Substitutions in an antibody Fv modelled against a cyclase

The target cyclase sequence is: MPYLLVRHKVADFSNWKPIFDEHEPTRANAGSQGGLLFRSVDDPNEVFVLLEWDAQSRAREFAQSEDLRQAMDRAGVLGPPDVYFMDIVERLPA

The starting Fv is: VH: EVQLVESGAEVKKPGSSVKVSCMASGGTLGNRLISWVRQAPGQGLEWMGGIFPLEGKTNYAQKFQGRVTITADASTSTVYMELSSLRSEDTAVYYCARADWFYIGTIPQFYIDVWGQGTTVTVSS VL: QSALTQPASLSGSPGQSITISCSGSSSDVGRLDGVSWYQQHPGKAPKLIIYDVSKRPSGVSDRLSGSKSGTTASLTISGLQAEDEADYYCSSNSGTPILVFGGGTKLTVL

This is the structural model for those sequences.
């Protein structure tokens, strides 16, 4: 299963989150299957988004899309995100 | 689309400083890298440094380290470049330039997608 | 850091194809995976014509193409026209986000 992990800092999480939520239909249409949103406990403006994708090529295309760039500008993302394109190997037991 | 407008031309004496501004119009500076590139008469392009305006993070070319300072005021969509200890060889057109990025693997690679018109700084005794 | 090397000048006739090279050291050529090219007419600001080796921004003629082979990036202009007479610069990242430009190539259309 393809995964995309995105990490970036934002100017203000409370301003970023509504714009991220508005962008959900665009992510779904681009191939996102959902995932998890994290905030760093040590820096509440450091954000991690882990998304499952239907294909690695679609995750890569989304990560470079003009629509995502414009959304990040509006949302106050502070620079190029760290991005990681990954395949799941194993779900670990508790 | 976004346009970059530099402040007007300046004539300076050796040993002085110059501070040039660059204002974005038709949009904001955003999270893009805003760079300064200079071109001396009859010479090529030379990257001096850049800033991510929202974070305030700067990077400078080694040649200019210690003489150049780049700052940003995100509330006015303006970036400033100050060059100190001016010499005659600093006579050039100074361009404000916005860089965007794309990824090779996980590594962002930068390229300049918007150029200002340039402003001339002349250093003469 | 290493300079990017371009020929100082090239010339061609209307209708011909011409190729402008951009070479770095072995370590710098590895970083040419994302090379960009800029066109500058006399008295004007530079303009982006190629990024990511071969991609054209909107509004750039398909007569301009970019490629990379071994330790060299190339800009090819087919069907030369008078308007192609300009200076051309390649650029690459020397360490992100630091940019480095080649010395430039003056192209003359005879």
């Amino acid at each position: 299963m393809p995964y995309l992990l995105v990490r970036h800092k934002v100017a203000d999480f409370s301003n970023w989150k509504p714009i991220f939520d508005e962008h959900e239909p665009t992510r779904a249409n681009a191939g996102s299957q959902g995932g998890l949103l994290f905030r760093s406990v040590d820096d509440p403006n450091e954000v991690f988004v882990l998304l499952e994708w239907d294909a690695q090529s679609r995750a890569r295309e989304f990560a470079q899309s003009e629509d995502l760039r414009q959304a990040m500008d509006r949302a106050g993302v502070l620079g190029p995100p760290d991005v990681y394109f990954m395949d799941i190997v194993e779900r670990l037991p508790a | 689309e976004v346009q970059l407008v530099e402040s007007g031309a300046e004539v300076k004496k050796p040993g002085s400083s110059v501070k040039v501004s660059c204002m974005a119009s038709g949009g904001t500076l955003g999270n893009r890298l805003i760079s300064w590139v200079r071109q001396a008469p009859g010479q090529g392009l030379e990257w001096m440094g850049g800033i991510f305006p929202l974070e305030g993070k700067t990077n400078y070319a080694q040649k200019f380290q210690g003489r150049v300072t780049i700052t940003a005021d995100a509330s006015t969509s303006t970036v400033y470049m100050e060059l100190s200890s001016l010499r005659s060889e600093d006579t050039a057109v100074y361009y404000c330039a916005r860089a965007d990025w794309f990824y090779i693997g996980t590594i962002p690679q930068f390229y300049i997608d918007v150029w200002g018109q340039g402003t001339t700084v002349t250093v003469s005794s | 850091q290493s300079a990017l090397t371009q020929p100082a000048s090239l010339s061609g006739s209307p209708g011909q194809s011409i190729t402008i090279s951009c070479s770095g050291s072995s370590s710098d050529v590895g970083r040419l995976d994302g090379v960009s090219w800029y066109q500058q007419h006399p008295g004007k600001a530079p303009k982006l014509i190629i990024y990511d080796v071969s991609k054209r921004p909107s509004g750039v003629s398909d007569r301009l193409s970019g490629s990379k082979s071994g330790t060299t990036a190339s800009l090819t202009i087919s069907g030369l026209q008078a308007e192609d007479e300009a200076d051309y610069y390649c650029s690459s990242n020397s360490g992100t986000p630091i940019l480095v430009f080649g010395g430039g190539t003056k192209l003359t259309v005879l």

Heavy and light chain residues take the prefixes H: and L:, and unprefixed residues belong to the target. Numbering is sequential along each chain. All structures and binding rankings here are computed, and nothing has been measured.

The site combines a charged helical stretch (Glu66, Arg69, Asp73), a largely nonpolar loop from Gly76 to Pro81, and a strand carrying Val83 and Phe85. The heavy chain makes the contacts, with CDR-H1 beside Asp73, CDR-H2 on the loop, and CDR-H3 reaching from helix to strand.

The first candidate is H:P108N, in CDR-H3, where the proline rests against Pro80. It ranks worse than the start. The asparagine only grazes Pro80 and Pro81, and H:Thr106 loses its packing on Val83. The proline probably supplies both a nonpolar surface and a backbone shape that positions its neighbors.

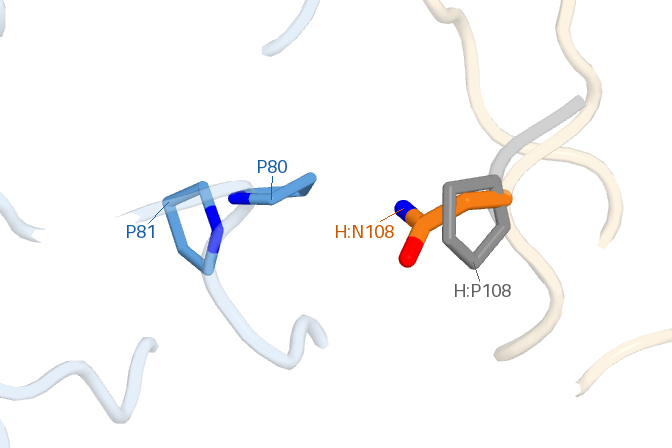
H:P108N near Pro80 and Pro81, with the old side chain gray, the new one orange and target residues blue. Throughout, dashed lines are the polar contacts of just the one model drawn; a bond that most other predictions lack is treated as absent in the text.

H:G105P replaces a CDR-H3 glycine that lightly brushes Arg60 and Phe85. This ranks better and becomes the best design so far. The proline's own contacts are just as light, but H:Trp101 now reaches Met72, and H:Thr106 trades Tyr84 for Phe85. Proline restricts the backbone, so it may hold the loop in a shape that suits the site.

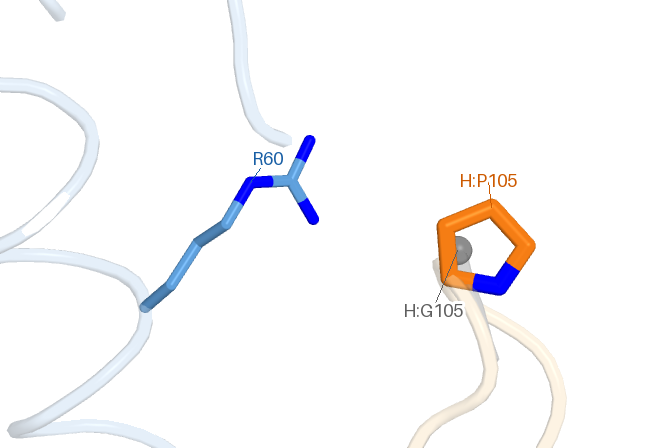
H:G105P with the target's Arg60.

Next, H:F52R, H:D100E and H:P105A come together. H:Phe52 in CDR-H2 lies on Gly79 and Pro80, H:Asp100 in CDR-H3 forms a salt bridge with Arg69 close to the like-charged Glu66, and H:Pro105 skims Arg60 and Phe85. The candidate ranks far worse than the best design so far. The glutamate keeps the salt bridge and the arginine still meets Pro80, but packing on Gly79 goes, as do H:Thr106's contact with Phe85 and H:Asn31's backbone hydrogen bond to Asp73. Losing proline's stiffness could contribute, though no substitution is isolated.

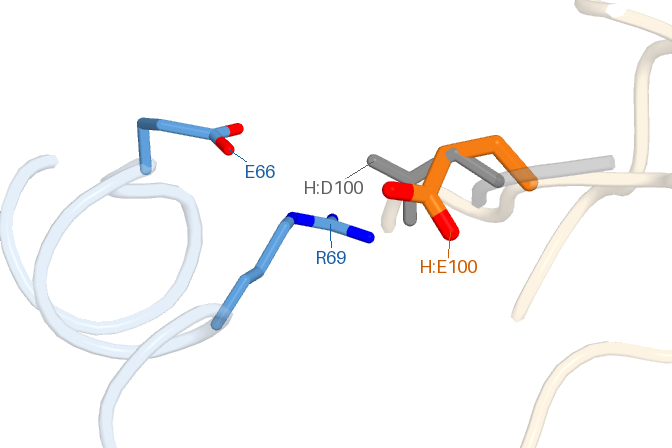
H:D100E beside Glu66 and Arg69.

H:D100N, H:T106R and H:F110V alter the salt bridge to Arg69, the threonine lying on Val83 and Phe85, and a CDR-H3 phenylalanine against Pro80. The ranking is far worse, and the model finds no reliable binding arrangement. Removing a paired charge, putting a charge on a nonpolar patch and shrinking an aromatic could each be costly.

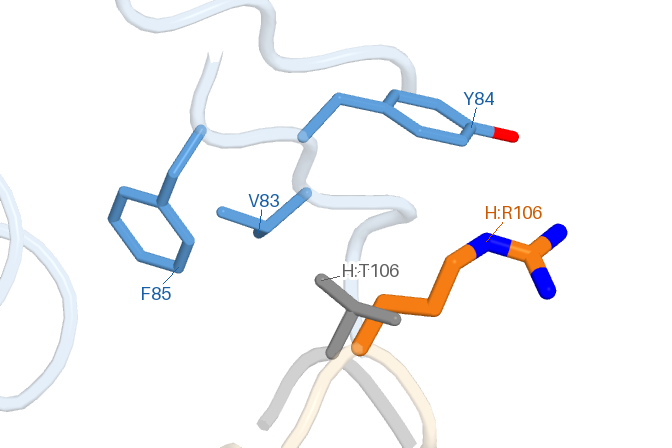
H:T106R near Val83, Tyr84 and Phe85.

H:F52V, H:Y103V and H:F110I swap aromatics for branched aliphatics. Both phenylalanines touch Pro80, while H:Tyr103 in CDR-H3 packs against Gln64 and Val83 and hydrogen bonds to Pro81's backbone and, through its own backbone, to Gln64. This ranks far worse, with no dependable placement of the Fv. Hydrophobicity alone may not replace the reach and flat faces of the rings.

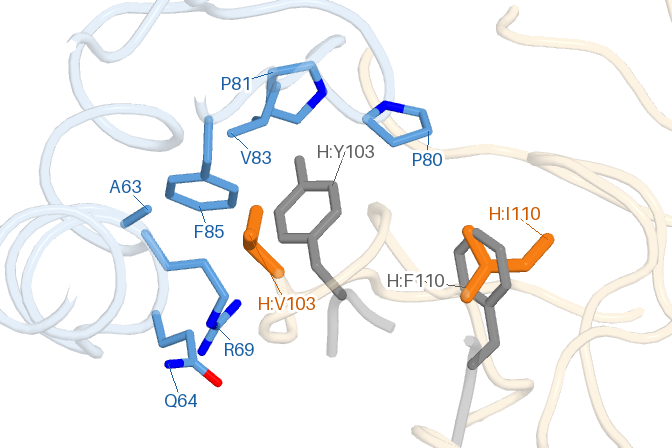
H:Y103V and H:F110I, with target residues including Gln64, Pro80, Pro81 and Val83.

Another candidate combines H:F102S, H:Y103W and H:T106L. The old CDR-H3 residues cover Gln64 (H:Phe102), Gln64, Pro81 and Val83 (H:Tyr103), and Val83 and Phe85 (H:Thr106). It ranks far worse, and its position on the target is uncertain. Tryptophan is bulkier than tyrosine and lacks its hydroxyl, which may matter, but the other substitutions could also be responsible.

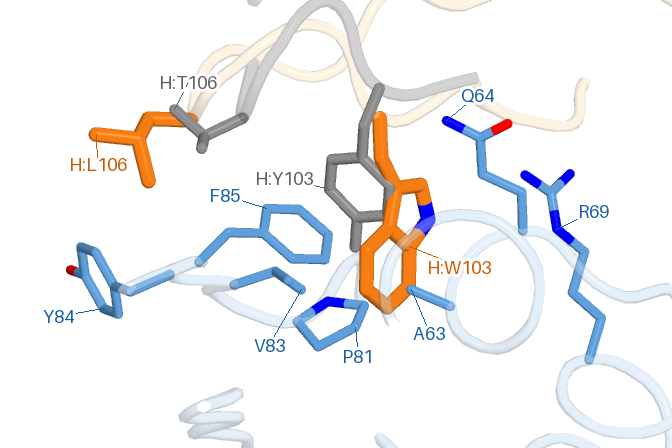
H:Y103W and H:T106L, with target residues including Gln64, Pro81, Val83 and Phe85.

H:W101R changes a CDR-H3 tryptophan that sits against Arg69, Met72, Pro80 and Pro81, its backbone hydrogen bonded to Arg69. The result ranks far worse, with no trustworthy complex. The likely problem is that a ring suited to proline and arginine surfaces gives way to a positive charge right beside Arg69.

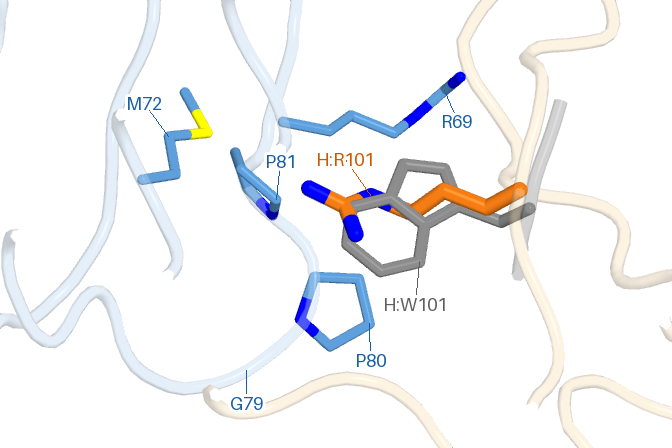
H:W101R among Arg69, Met72, Gly79, Pro80 and Pro81.

H:F52Y, H:W101Y and H:F102Q change that same tryptophan along with the phenylalanines on Gly79 and Pro80 (H:Phe52) and on Gln64 (H:Phe102). This candidate ranks better, and all three substitutions carry forward in the new best design so far. H:Tyr101 keeps the backbone hydrogen bond and the packing on Arg69 and Pro80, while H:Tyr52 and H:Gln102 make only faint contact. In CDR-H1, H:Thr28 and H:Arg32 now pack against Asp73, and H:Asn31 meets Leu78 but gives up its backbone bond to Asp73. Since the substituted residues themselves touch less, the gain may come from CDR-H1 seating differently. No single substitution can be credited.

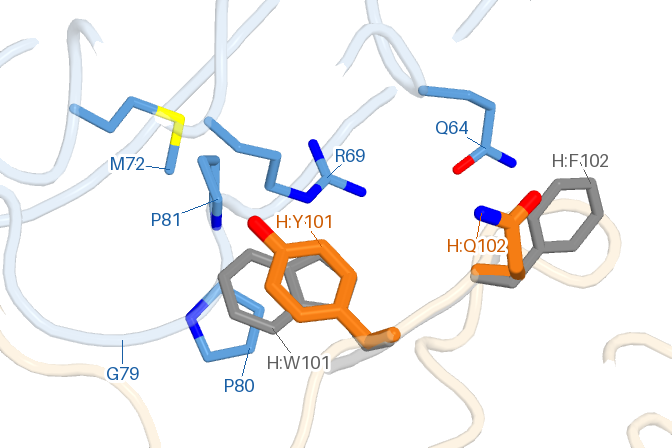
H:W101Y and H:F102Q, with target residues including Gln64, Arg69 and Pro80.

Then come H:R32S, H:Y103W and H:T106N. H:Arg32 makes salt bridges with Glu66 and Asp73, H:Tyr103 spans Gln64, Pro81 and Val83, and H:Thr106 covers Val83 and Phe85. The combination ranks far worse and yields no convincing bound structure. Serine cannot form those salt bridges, and the strand contacts may suffer at the same time.

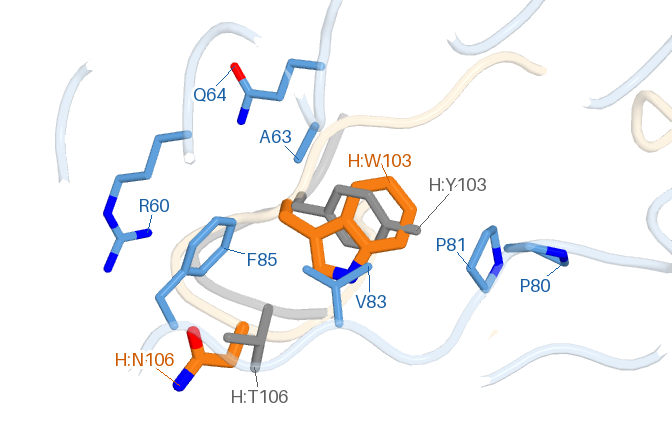
H:Y103W and H:T106N, with target residues including Gln64, Pro81, Val83 and Phe85.

H:R32K keeps the positive charge on the residue that pairs with Glu66 and Asp73. It ranks far worse. The lysine hardly reaches Asp73 and makes neither salt bridge. H:Thr28 leaves Asp73 and H:Leu54 leaves Gly76, although H:Tyr52 gains packing on Gly79 and Pro80. Arginine's longer reach and broad guanidinium group probably let it engage both acids in a way that lysine's amine cannot.

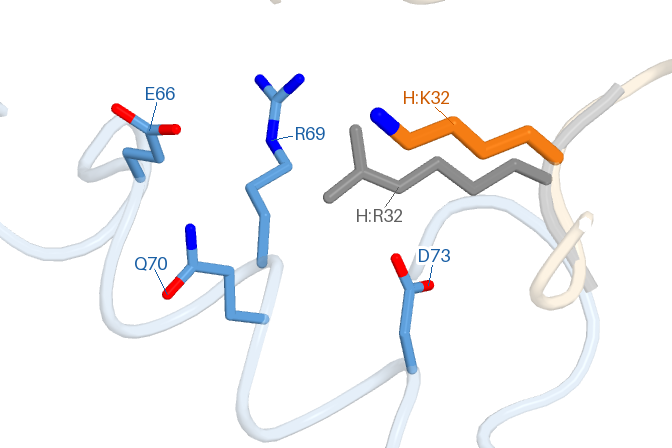
H:R32K with Glu66, Arg69, Gln70 and Asp73.

H:E55F, H:Y103E and H:P105Q replace a CDR-H2 glutamate lying against Leu78, the tyrosine between Gln64 and Val83, and the proline, whose backbone by now hydrogen bonds to Arg60. Together they rank far worse, leaving the binding mode unresolved. A carboxylate by Val83 and a looser CDR-H3 are both plausible causes, and the phenylalanine's effect cannot be separated out.

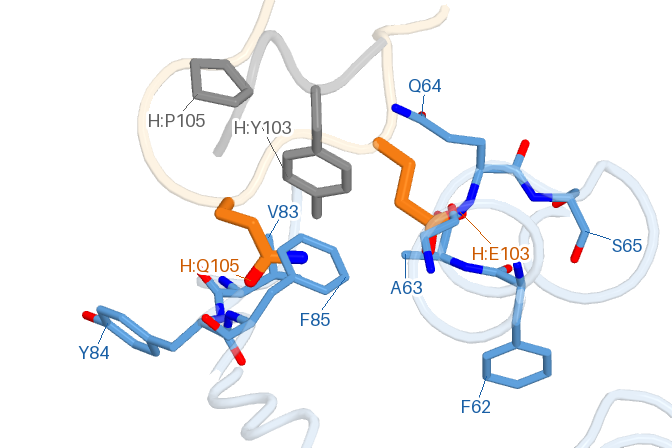
H:Y103E and H:P105Q laid onto the earlier design's pose, with target residues including Arg60, Gln64 and Val83.

H:Y101R replaces the tyrosine that packs against Arg69 and Pro80 and bonds to Arg69 through its backbone. The ranking is far worse, and the Fv cannot be placed with confidence. This matches the result from tryptophan, and again suggests that a cation is a poor substitute for a ring next to Arg69.

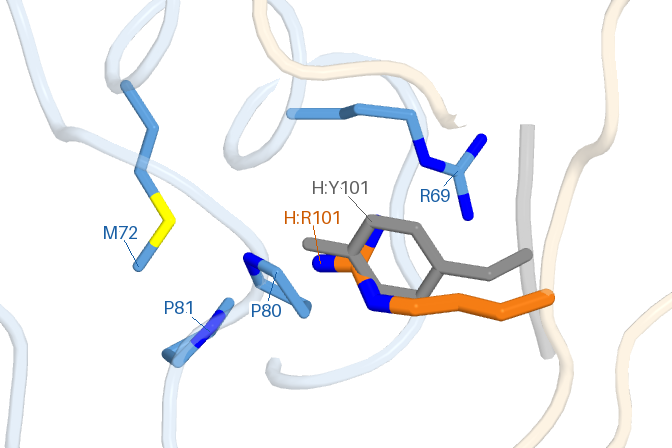
H:Y101R among Arg69, Met72, Pro80 and Pro81.

H:L29T and H:G30A change CDR-H1 residues at the fringe of Asp73, and come with H:T106R at the contact with Val83 and Phe85. This candidate ranks far worse. Neither new CDR-H1 residue keeps a steady contact, and the arginine only brushes Val83 and Tyr84. H:Arg32 loses its salt bridge to Glu66, and H:Asn31 trades Leu78 for a hydrogen bond to Asp73, while H:Tyr52 settles onto Gly79 and Pro80. A reshaped CDR-H1, lost strand packing, or both could explain the drop.

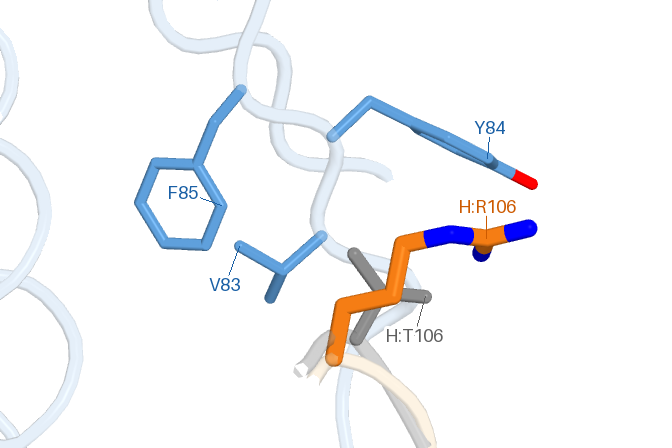
H:T106R with Val83, Tyr84 and Phe85.

H:G30D, H:N31G and H:Y101R affect the glycine near Asp73, the asparagine against Leu78, and the ring on Arg69 and Pro80. They rank far worse, with no reliable docked arrangement. H:Y101R does that much alone, so this says little about the other two.

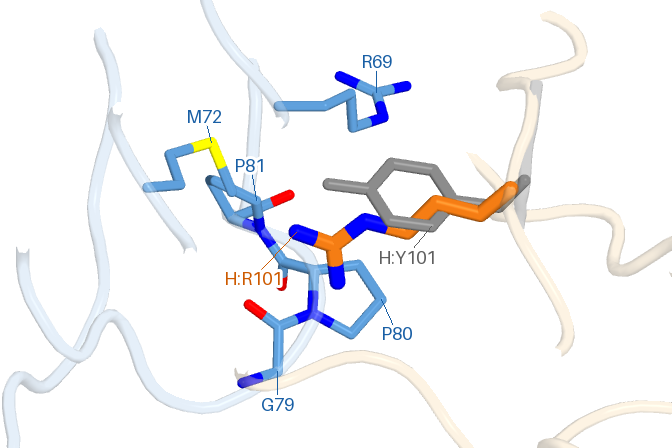
H:Y101R laid onto the earlier design's pose, with target residues including Arg69, Met72 and Pro80.

H:R32Y puts an aromatic where the arginine bridges Glu66 and Asp73. It ranks far worse, and no clear binding mode emerges. Tyrosine is long and can hydrogen bond, but like lysine it presumably cannot reproduce the guanidinium's pairing with both acids.

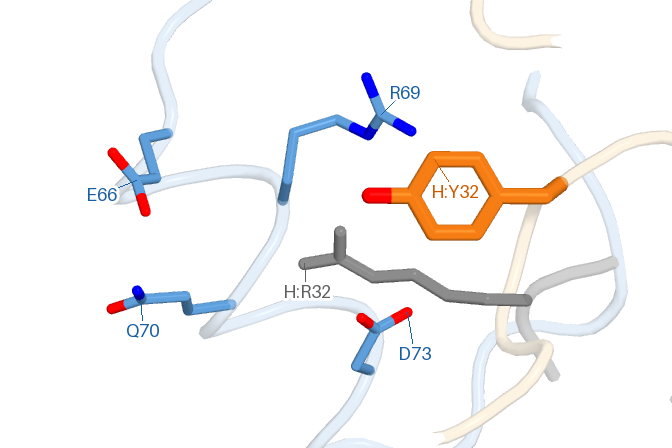
H:R32Y with Glu66, Arg69, Gln70 and Asp73.

H:D100Y replaces the aspartate that pairs with Arg69 while sitting near Glu66. Here the ranking is far worse, with no credible complex. Any relief from repulsion by Glu66 seems to be outweighed by the lost salt bridge, the added bulk, or both.

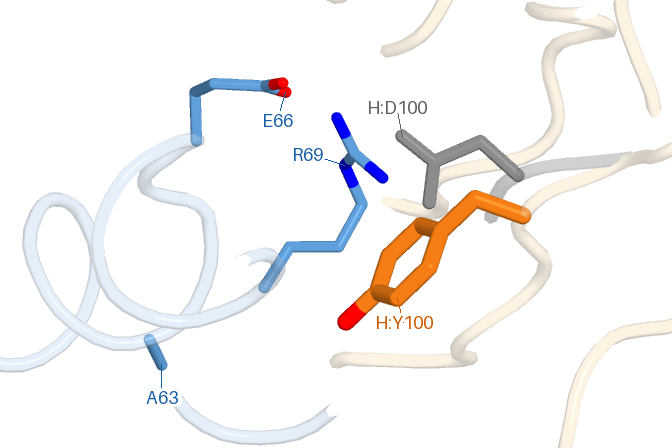
H:D100Y near Ala63, Glu66 and Arg69.

H:L54N, H:Y101W and H:P105G change the CDR-H2 leucine on Gly76 and Leu78, the tyrosine on Arg69 and Pro80, and the proline bonded to Arg60, the latter two reverting to their starting residues. This ranks far worse. Tryptophan keeps the tyrosine's contacts, but the asparagine scarcely touches Leu78 and the glycine loses the bond to Arg60. H:Thr106 leaves Phe85, and H:Thr28 and H:Arg32 lose their packing on Asp73, though H:Tyr52 gains Gly79 and Pro80. Lost nonpolar contact and a more flexible CDR-H3 are reasonable suspects.

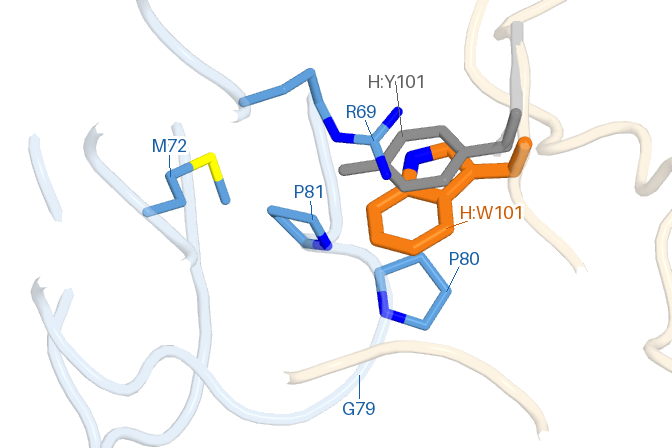
H:Y101W among Arg69, Met72, Gly79, Pro80 and Pro81.

The best design overall carries H:F52Y, H:W101Y, H:F102Q and H:G105P. It ranks far better than the start for predicted binding, and its modelled interface is moderately confident.

Its sequence is: VH: EVQLVESGAEVKKPGSSVKVSCMASGGTLGNRLISWVRQAPGQGLEWMGGIYPLEGKTNYAQKFQGRVTITADASTSTVYMELSSLRSEDTAVYYCARADYQYIPTIPQFYIDVWGQGTTVTVSS VL: QSALTQPASLSGSPGQSITISCSGSSSDVGRLDGVSWYQQHPGKAPKLIIYDVSKRPSGVSDRLSGSKSGTTASLTISGLQAEDEADYYCSSNSGTPILVFGGGTKLTVL

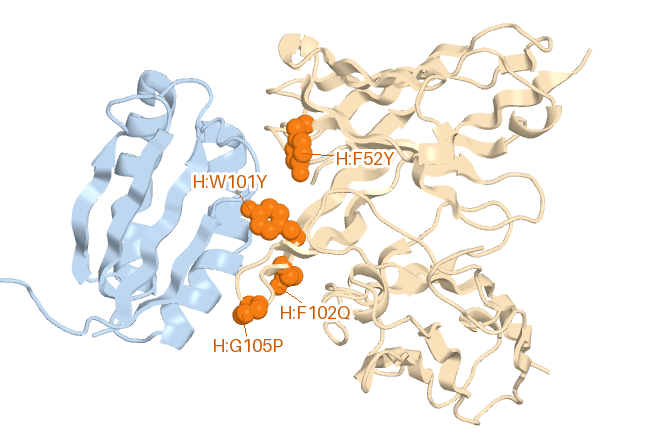
The whole final complex, with the target pale blue, the binder pale orange and side chains that differ from the start as orange spheres.

On the helix, the predictions favor closely matched charges: arginine at H:32 for Glu66 and Asp73, and aspartate at H:100 for Arg69. They favor an aromatic ring at H:101, against Arg69 and Pro80, with tyrosine in the best design. Proline is preferred at H:105 and H:108, probably in part because it shapes CDR-H3.

The rest of the modelled interface relies on H:Tyr103 reaching Gln64, Pro81 and Val83, the compact H:Thr106 on Val83 and Phe85, H:Phe110 on Pro80, and H:Leu54 on Gly76 and Leu78. These are only changed in combinations, so the case for keeping each is less direct. The clearest things to avoid are arginine at H:101, lysine or tyrosine at H:32, tyrosine at H:100 and asparagine at H:108. Extra packing by H:Tyr52 appears in several candidates that rank far worse, so it does not seem to make up for losses elsewhere in the site.